Nanobody recognition of a HEAT repeat domain-containing protein

A tryptophan on one of the target's helices is the landmark of this binding site, with a nonpolar valine nearby and a polar asparagine and glutamine farther along the surface. The target is a HEAT repeat domain-containing protein from Methanomicrobiales, possibly a single domain of it, and the binder is a nanobody of 125 residues. All structures and outcomes described here come from computation, and none has been measured in the laboratory.

Target sequence: MAYKWKNRTEVDEAVVVVMNSLDQGPDLSPWLVRTIKAAIADSDPEMGAYFHEEIKKHAPDAVRWFIK

Starting nanobody sequence: QVQLVESGGGSVQAGGSLRLSCAASGNISNIAIMGWFRQGPGKEREGVASIWVRSGNTYYTDSVKGRFTISQDNAKNTIYLQMNSLKPEDTAMYFCAGFDTSARSGDPDTGFHYWGRGTQVTVSS

Predicted starting complex, target first:
Amino acid sequence: MAYKWKNRTEVDEAVVVVMNSLDQGPDLSPWLVRTIKAAIADSDPEMGAYFHEEIKKHAPDAVRWFIK
Amino acid sequence: QVQLVESGGGSVQAGGSLRLSCAASGNISNIAIMGWFRQGPGKEREGVASIWVRSGNTYYTDSVKGRFTISQDNAKNTIYLQMNSLKPEDTAMYFCAGFDTSARSGDPDTGFHYWGRGTQVTVSS
């Protein structure tokens, strides 16, 4: 079983987790970054694109970890 | 106000199996992720496996893929770690942890907010 997003609701939850982590401090934990990158890699491209758009909108300080 | 209690640790020969349990109690409605972390002798703590409570999605570190399975029983507010084909390098203190999206300060390394006291797993050759 791989971590991949089946729908937008799962992506929304991941974005909330990223937002909470940024509220704790300026850097995301390596564990969280690896987990989300694995989900992006394993998910349909449309879910990854949605994640990128939601991160830009709601968690811009996280862009540097996920968007090249 | 959240308690995590691990059980199921012990000593086993290489190739053996163990099943860890972590029971959660208290105000757990905003826990998004439950996970297992481990710290071996002289090593940094590392993530082993995690489960996203609502979706059931799981993540594993590479060294345990195919050997370990994380699962949950929502009726009991419990997660499990089934550990098969155990190796001496799996020897560690295993910690259950929870990530609460409504909480603020978590662990500086991981961001997880709630931690159990840990259960020892020892694998001998």

Residues are numbered sequentially along each chain, without an antibody numbering scheme. In the starting model the target's tryptophan, W31, is surrounded by binder residues I33, F37, S50 and F112. The binder's CDR2 loop lies against target residues Y3, E10, E13 and A14, while CDR3 covers V16 and V17 and forms hydrogen bonds to N20 and Q24. Each mutant is made from the running best and compared with it, and every edit refers to a binder position.

The first mutant is F99M, in CDR3, where the phenylalanine rests on the target's V17 and N20. According to the prediction, the edit makes the binder far worse at holding the target. No reliable pose emerges, which suggests that a flexible methionine cannot stand in for the flat, rigid ring. The starting design remains the running best.

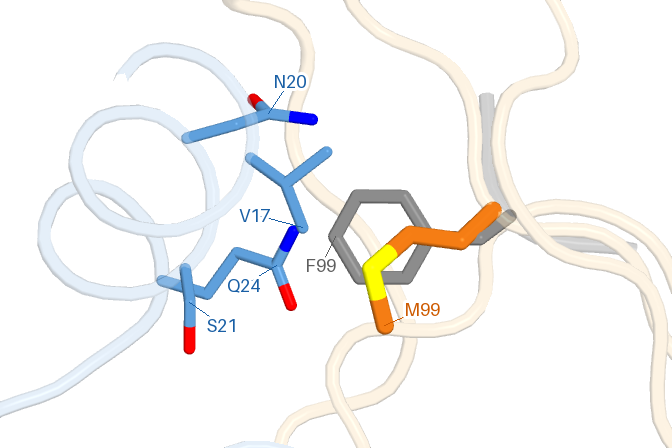
The F99M edit near target V17, N20, S21 and Q24, with the old side chain in gray, the new one in orange and target residues in blue. Dashes in these pictures mark polar contacts in a single prediction; the discussion ignores those that don't recur across predictions.

T101I changes a CDR3 threonine that packs against the target's V16 and hydrogen-bonds to N20 through its backbone. The variant is predicted to bind less strongly, and it is set aside. Isoleucine keeps both interactions, so the contacts do not explain the decline.

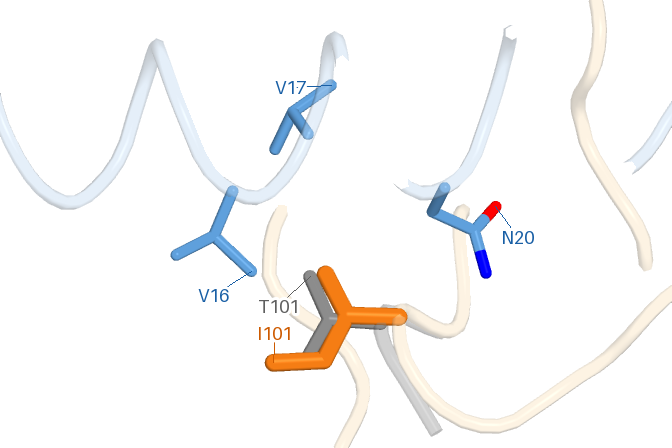
The T101I edit with target V16, V17 and N20.

I33W lies in CDR1, where isoleucine touches the target's V17 and W31. One would expect this variant to bind more tightly than the running best, and it is carried forward. The tryptophan retains both partners and also reaches target L32 and T35. Around it, the binder's Y59 gains contact with W31 as F112 loses it. The broad indole probably fills this largely nonpolar patch between helices more completely than isoleucine does.

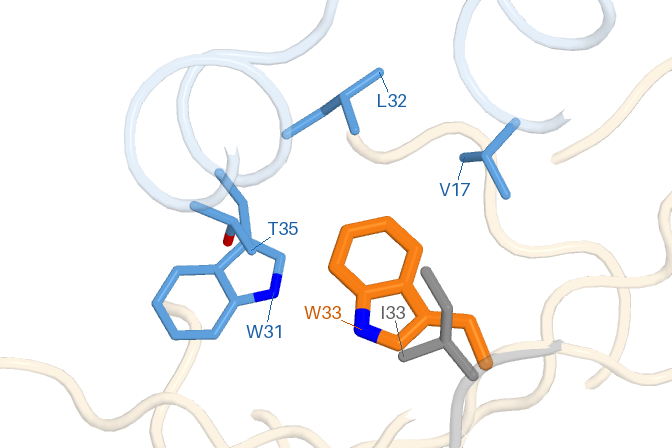
The I33W edit with target V17, W31, L32 and T35.

G111F replaces a CDR3 glycine whose backbone hydrogen-bonds to the target's Q24. Our model suggests that the edit severely hinders recognition, and it is not kept. The mutant cannot be placed on the target with confidence. In this sequence context, the loop may have difficulty accommodating a ring where there was no side chain.

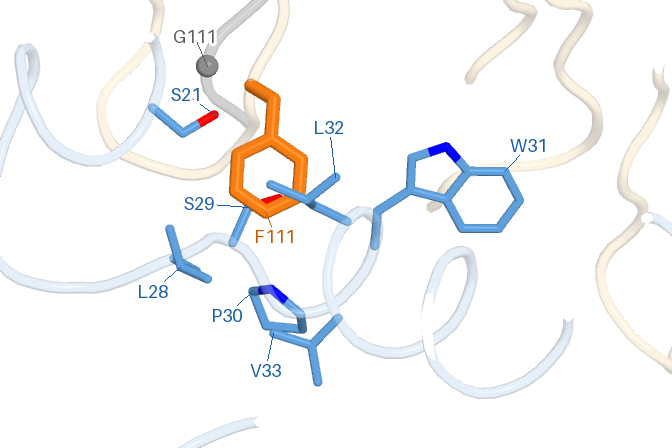
The G111F variant laid onto the earlier design's pose, with target S21 and L28 through V33.

S50G+T58S combines two CDR2 edits: S50 contacts the target's W31, and T58 grazes M1, A2 and Y3. The predicted result is a large regression from the running best, and the pair is dropped. No dependable pose is found. Both edits remove side-chain atoms and could loosen the strands supporting CDR2, but their effects cannot be separated.

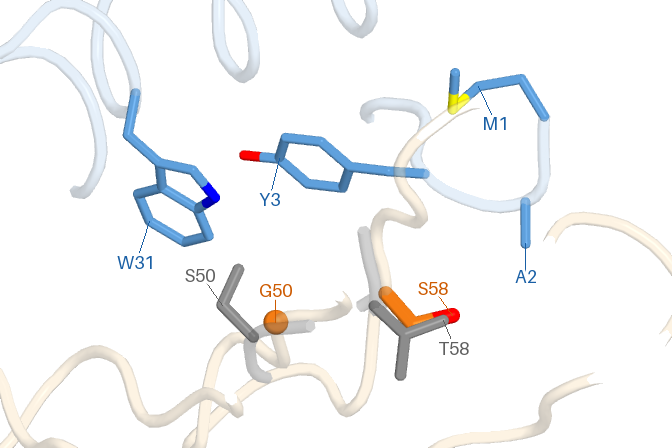
The S50G and T58S edits with target M1, A2, Y3 and W31.

Another change is made to CDR3, S105Y, at a serine that only brushes the target's Q24. The computed outcome for binding is an improvement, and the tyrosine joins W33 in the running best. Its ring now packs against Q24. A likely explanation is that it covers part of the glutamine beyond the reach of serine, adding buried surface at a residue the loop already holds by hydrogen bonds.

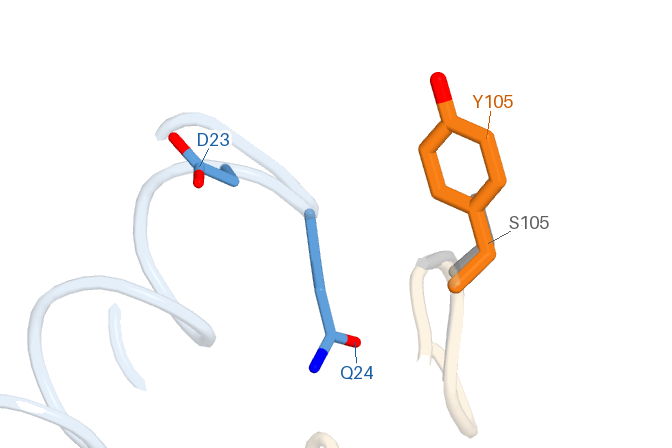
The S105Y edit with target D23 and Q24.

N57S+G111F alters two loops. In CDR2, N57 lies against the target's Y3 and hydrogen-bonds to K6 and E10, while in CDR3 the backbone of G111 bonds to Q24. According to the prediction, the pair makes the binder better at holding the target, and both edits are retained. S57 keeps the Y3 contact but gives up the hydrogen bonds. F111 preserves the bond to Q24 and packs against target S21, Q24 and G25. The binder's R104 gains a backbone bond to Q24, and T110 loses one to S29. The added packing is a plausible source of the gain, but neither edit can be credited alone. G111F fared badly before Y105 and S57 were present, so its effect appears to depend on the rest of the sequence.

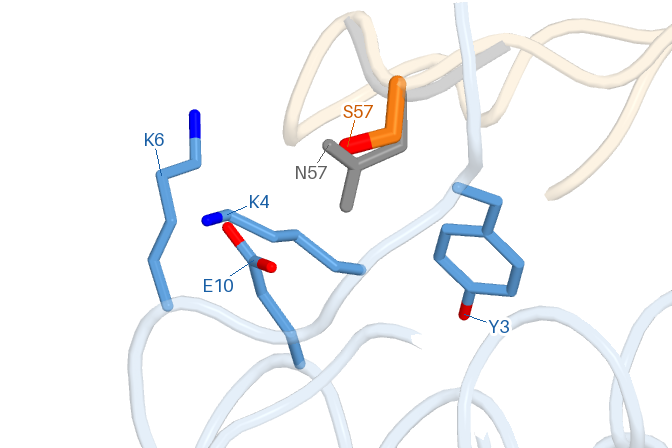
The N57S edit with target Y3, K4, K6 and E10.

Y59M replaces the CDR2 tyrosine that now spans target W31, R34, T35 and A38. The variant is expected to bind much less strongly and is discarded. Its position on the target is uncertain. Methionine is hydrophobic, but it may lack the shape needed to cover this stretch of helix.

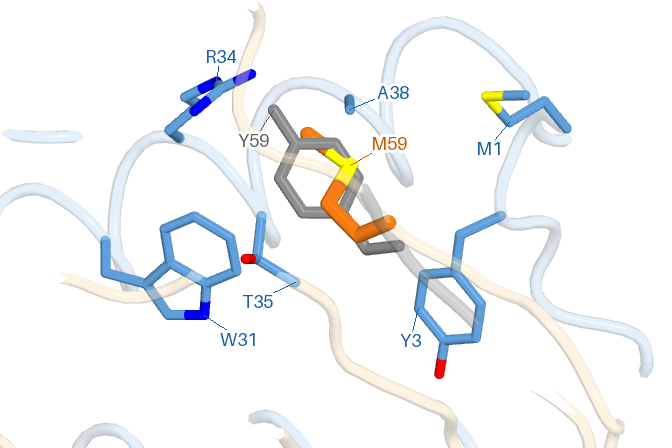
The Y59M edit with target M1, Y3, W31, R34, T35 and A38.

D107N removes the charge from a CDR3 aspartate that has only marginal contact with the target's Q24. One would expect this mutant to bind far more weakly, so the aspartate stays. No convincing complex is obtained. The direct contact is too slight to explain this, although the carboxylate could help to shape the loop.

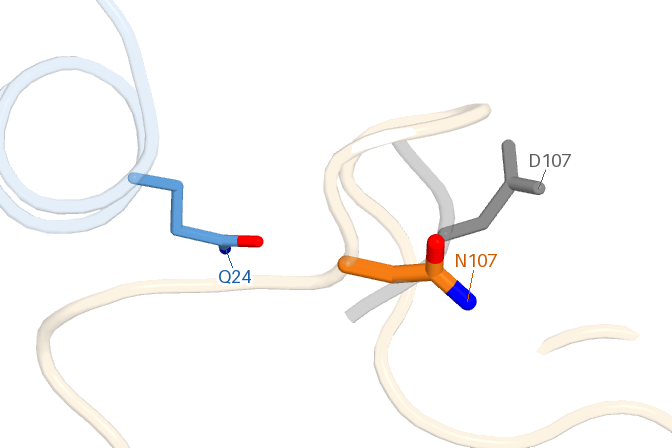
The D107N variant laid onto the earlier design's pose, with target Q24.

T101R places arginine at the position that touches target V16 and makes a backbone bond to N20. Our model suggests that it greatly impairs recognition, and it is rejected. The binding mode is unresolved. Together with the isoleucine result, this hints that a small polar side chain suits the position better than a larger one, whether charged or nonpolar.

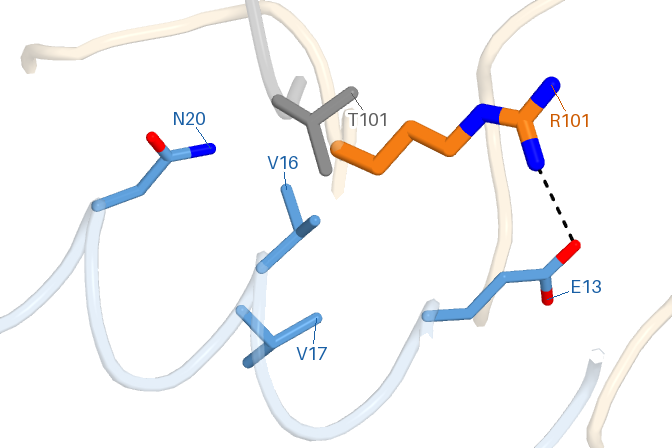
The T101R edit with target E13, V16, V17 and N20.

V53T changes a CDR2 valine that has no consistent contact with the target. The mutant is computed to fall far behind the running best and is not adopted. It yields no trustworthy pose, and interface contacts offer no explanation. Threonine resembles valine in shape, so its hydroxyl may disturb nonpolar packing within the nanobody.

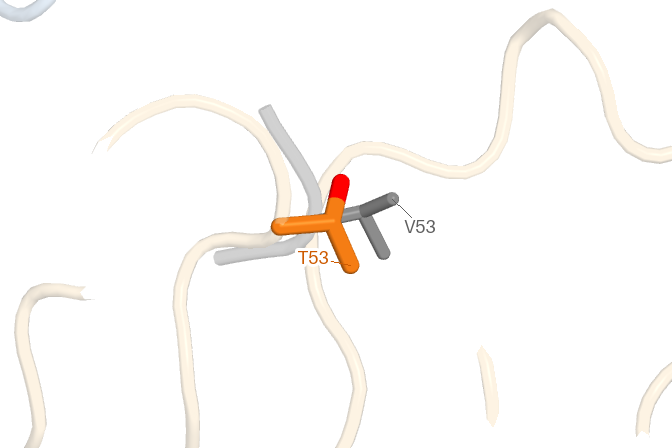
The V53T edit, with no target residue close enough to be drawn.

F99L puts leucine in place of the ring lying on target V17 and N20. The predicted outcome is a steep decline in binding, and F99 is kept. Leucine touches V17 but no longer packs on N20, and the pose shifts. The binder's W33 loses V17 and T35, and A32 loses its contact with target E13. The phenylalanine therefore seems to help seat CDR1 as well as making contacts of its own.

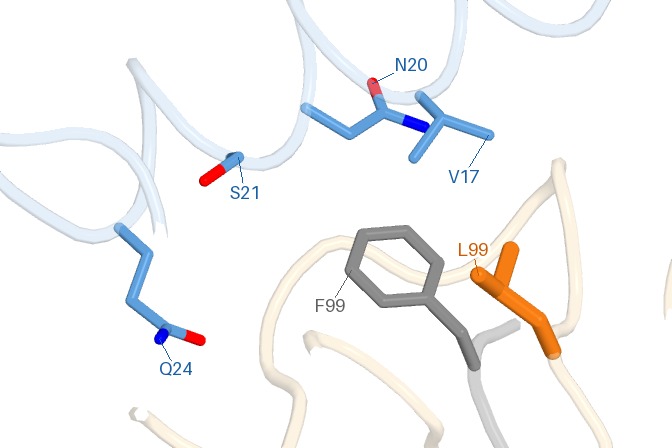
The F99L edit with target V17, N20, S21 and Q24.

Y59W enlarges the aromatic side chain that covers target W31, R34, T35 and A38. According to the prediction, the binder becomes much worse at holding the target, and the edit is abandoned. No pose can be assigned with confidence. Aromatic character is evidently insufficient in the model, perhaps because the indole is too wide for the space.

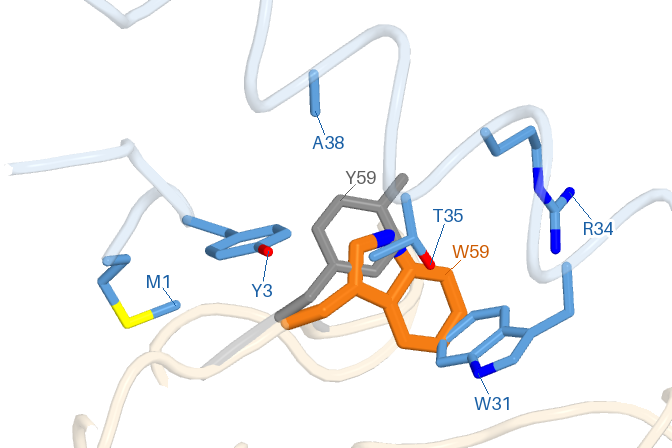
The Y59W variant laid onto the earlier design's pose, with target M1, Y3, W31, R34, T35 and A38.

D100W replaces a CDR3 aspartate that lightly touches the target's N20. This variant is predicted to bind far less strongly and is not pursued. It has no well-defined placement on the target. A bulky indole between the binder's F99 and T101 may distort the segment that presents both residues to the helix.

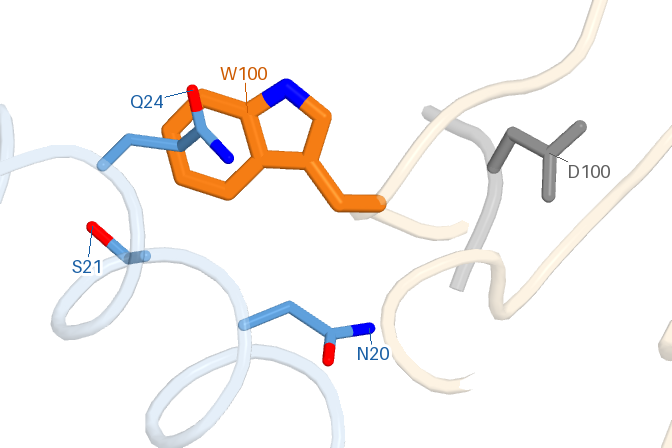
The D100W edit with target N20, S21 and Q24.

Y59I introduces a branched aliphatic side chain where tyrosine meets target W31, R34, T35 and A38. One would expect much weaker binding than with the running best, which is left unchanged. The pose is again unreliable. With methionine, tryptophan and isoleucine all disfavored, the position seems to require the particular dimensions of tyrosine, and possibly its hydroxyl.

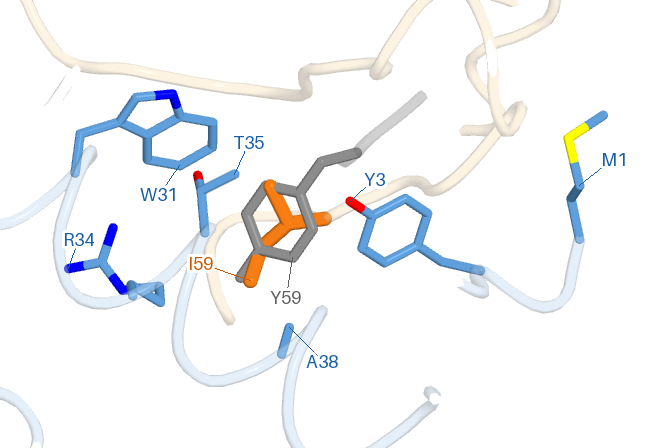
The Y59I edit with target M1, Y3, W31, R34, T35 and A38.

F99Y adds a hydroxyl to the ring that contacts target V17 and N20. Our model suggests that this strongly hinders recognition, and phenylalanine is retained. The mutant gives no credible pose. Considered alongside methionine and leucine, the result points to a snug site that needs a ring but cannot accommodate a polar extension.

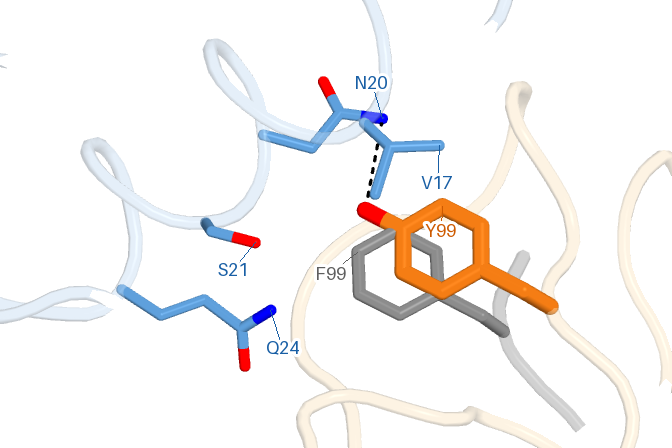
The F99Y edit with target V17, N20, S21 and Q24.

F111D substitutes aspartate for the CDR3 ring that packs on target S21, Q24 and G25 and bonds to Q24 through its backbone. The prediction is a major regression, so F111 stays. Aspartate forms a hydrogen bond to S21 but loses both the packing and the Q24 bond. The binder's T110 regains its bond to S29, and Y59 exchanges contact with R34 for Y3. The new polar contacts apparently cannot replace the ring, and a negative charge near the target's D27 may add to the cost.

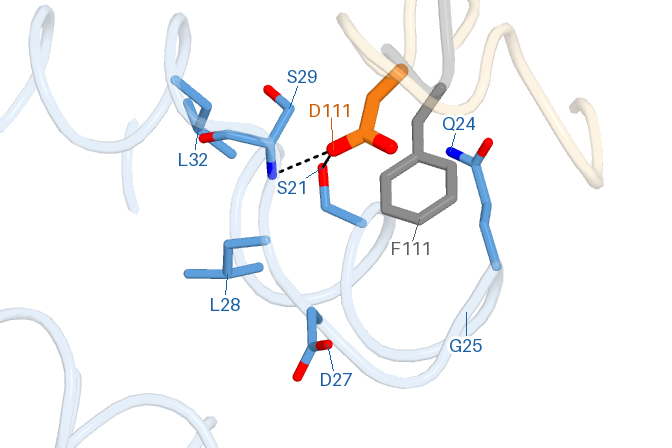
The F111D edit with target S21, Q24, G25, D27, L28, S29 and L32.

W52S shortens the CDR2 tryptophan that lies across target Y3, E13, A14 and V17. The modelled outcome is a sharp loss of binding, and the edit is not taken up. No clear binding mode remains. Serine probably leaves a gap where the indole bridged the target's N-terminal loop and the adjoining helix.

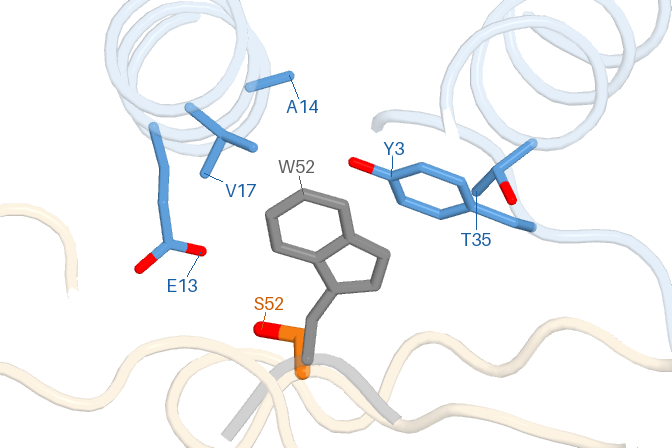
The W52S variant laid onto the earlier design's pose, with target Y3, E13, A14, V17 and T35.

W33I+T101R restores the original isoleucine where W33 contacts target V17, W31, L32 and T35, and replaces the threonine beside V16 and N20. According to the prediction, the pair makes the binder far worse at holding the target, and neither edit is kept. I33 packs only against T35. R101 keeps the backbone bond to N20 and forms a salt bridge with target E13, but no longer packs on V16. The binder's W52 moves from Y3 and E13 toward W5 and T35, S50 bonds to T35, and T58 loses its backbone bond with Y3. Earlier comparisons disfavor both I33 and R101, so both may contribute, and the salt bridge does not appear to compensate.

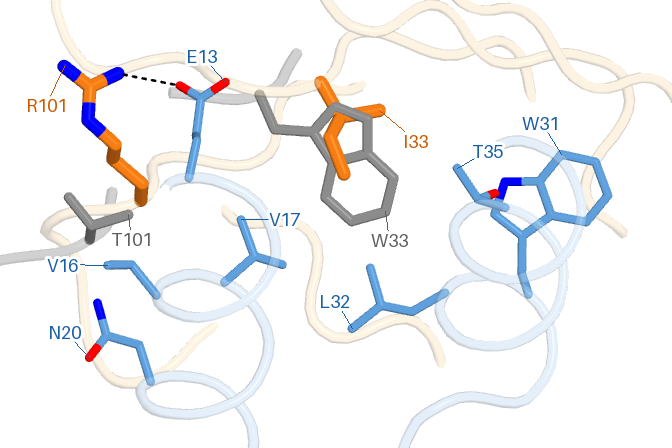
The W33I and T101R edits with target E13, V16, V17, N20, W31, L32 and T35.

The best design overall is I33W+N57S+S105Y+G111F. It is predicted to bind far better than the starting nanobody, and its interface is modelled with confidence.

Final nanobody sequence: QVQLVESGGGSVQAGGSLRLSCAASGNISNIAWMGWFRQGPGKEREGVASIWVRSGSTYYTDSVKGRFTISQDNAKNTIYLQMNSLKPEDTAMYFCAGFDTSARYGDPDTFFHYWGRGTQVTVSS

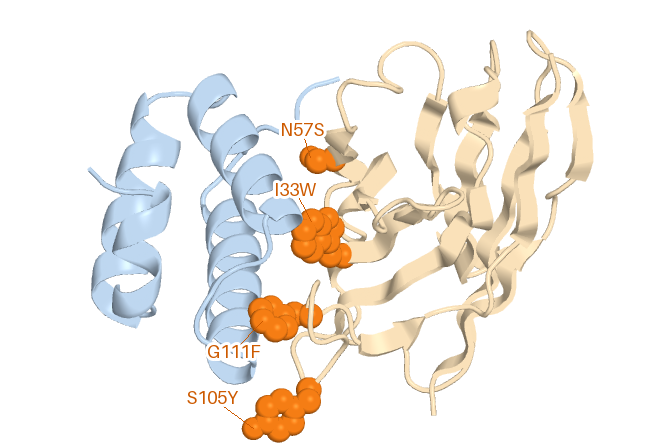
The whole final complex, with the target in pale blue, the binder in pale orange and the side chains that differ from the start as orange spheres.

The predictions favor a binder that covers the target's helices with closely fitted aromatic rings. Around target V17 and W31, this means tryptophan at binder positions 33 and 52, tyrosine at 59 and phenylalanine at 99. At target Q24, they favor tyrosine at 105 and phenylalanine at 111, the latter supported only in the presence of Y105 and S57. These rings accompany hydrogen bonds from the CDR3 backbone to N20 and Q24, with a small threonine preferred at 101.

The same predictions argue against shrinking the rings, exchanging those at 59 and 99 for other aromatics, or trading packing for a charged contact. They also discourage trimming S50 and T58 together, and they favor retaining V53, D100 and D107, which hardly touch the target but may hold the binding loops in shape.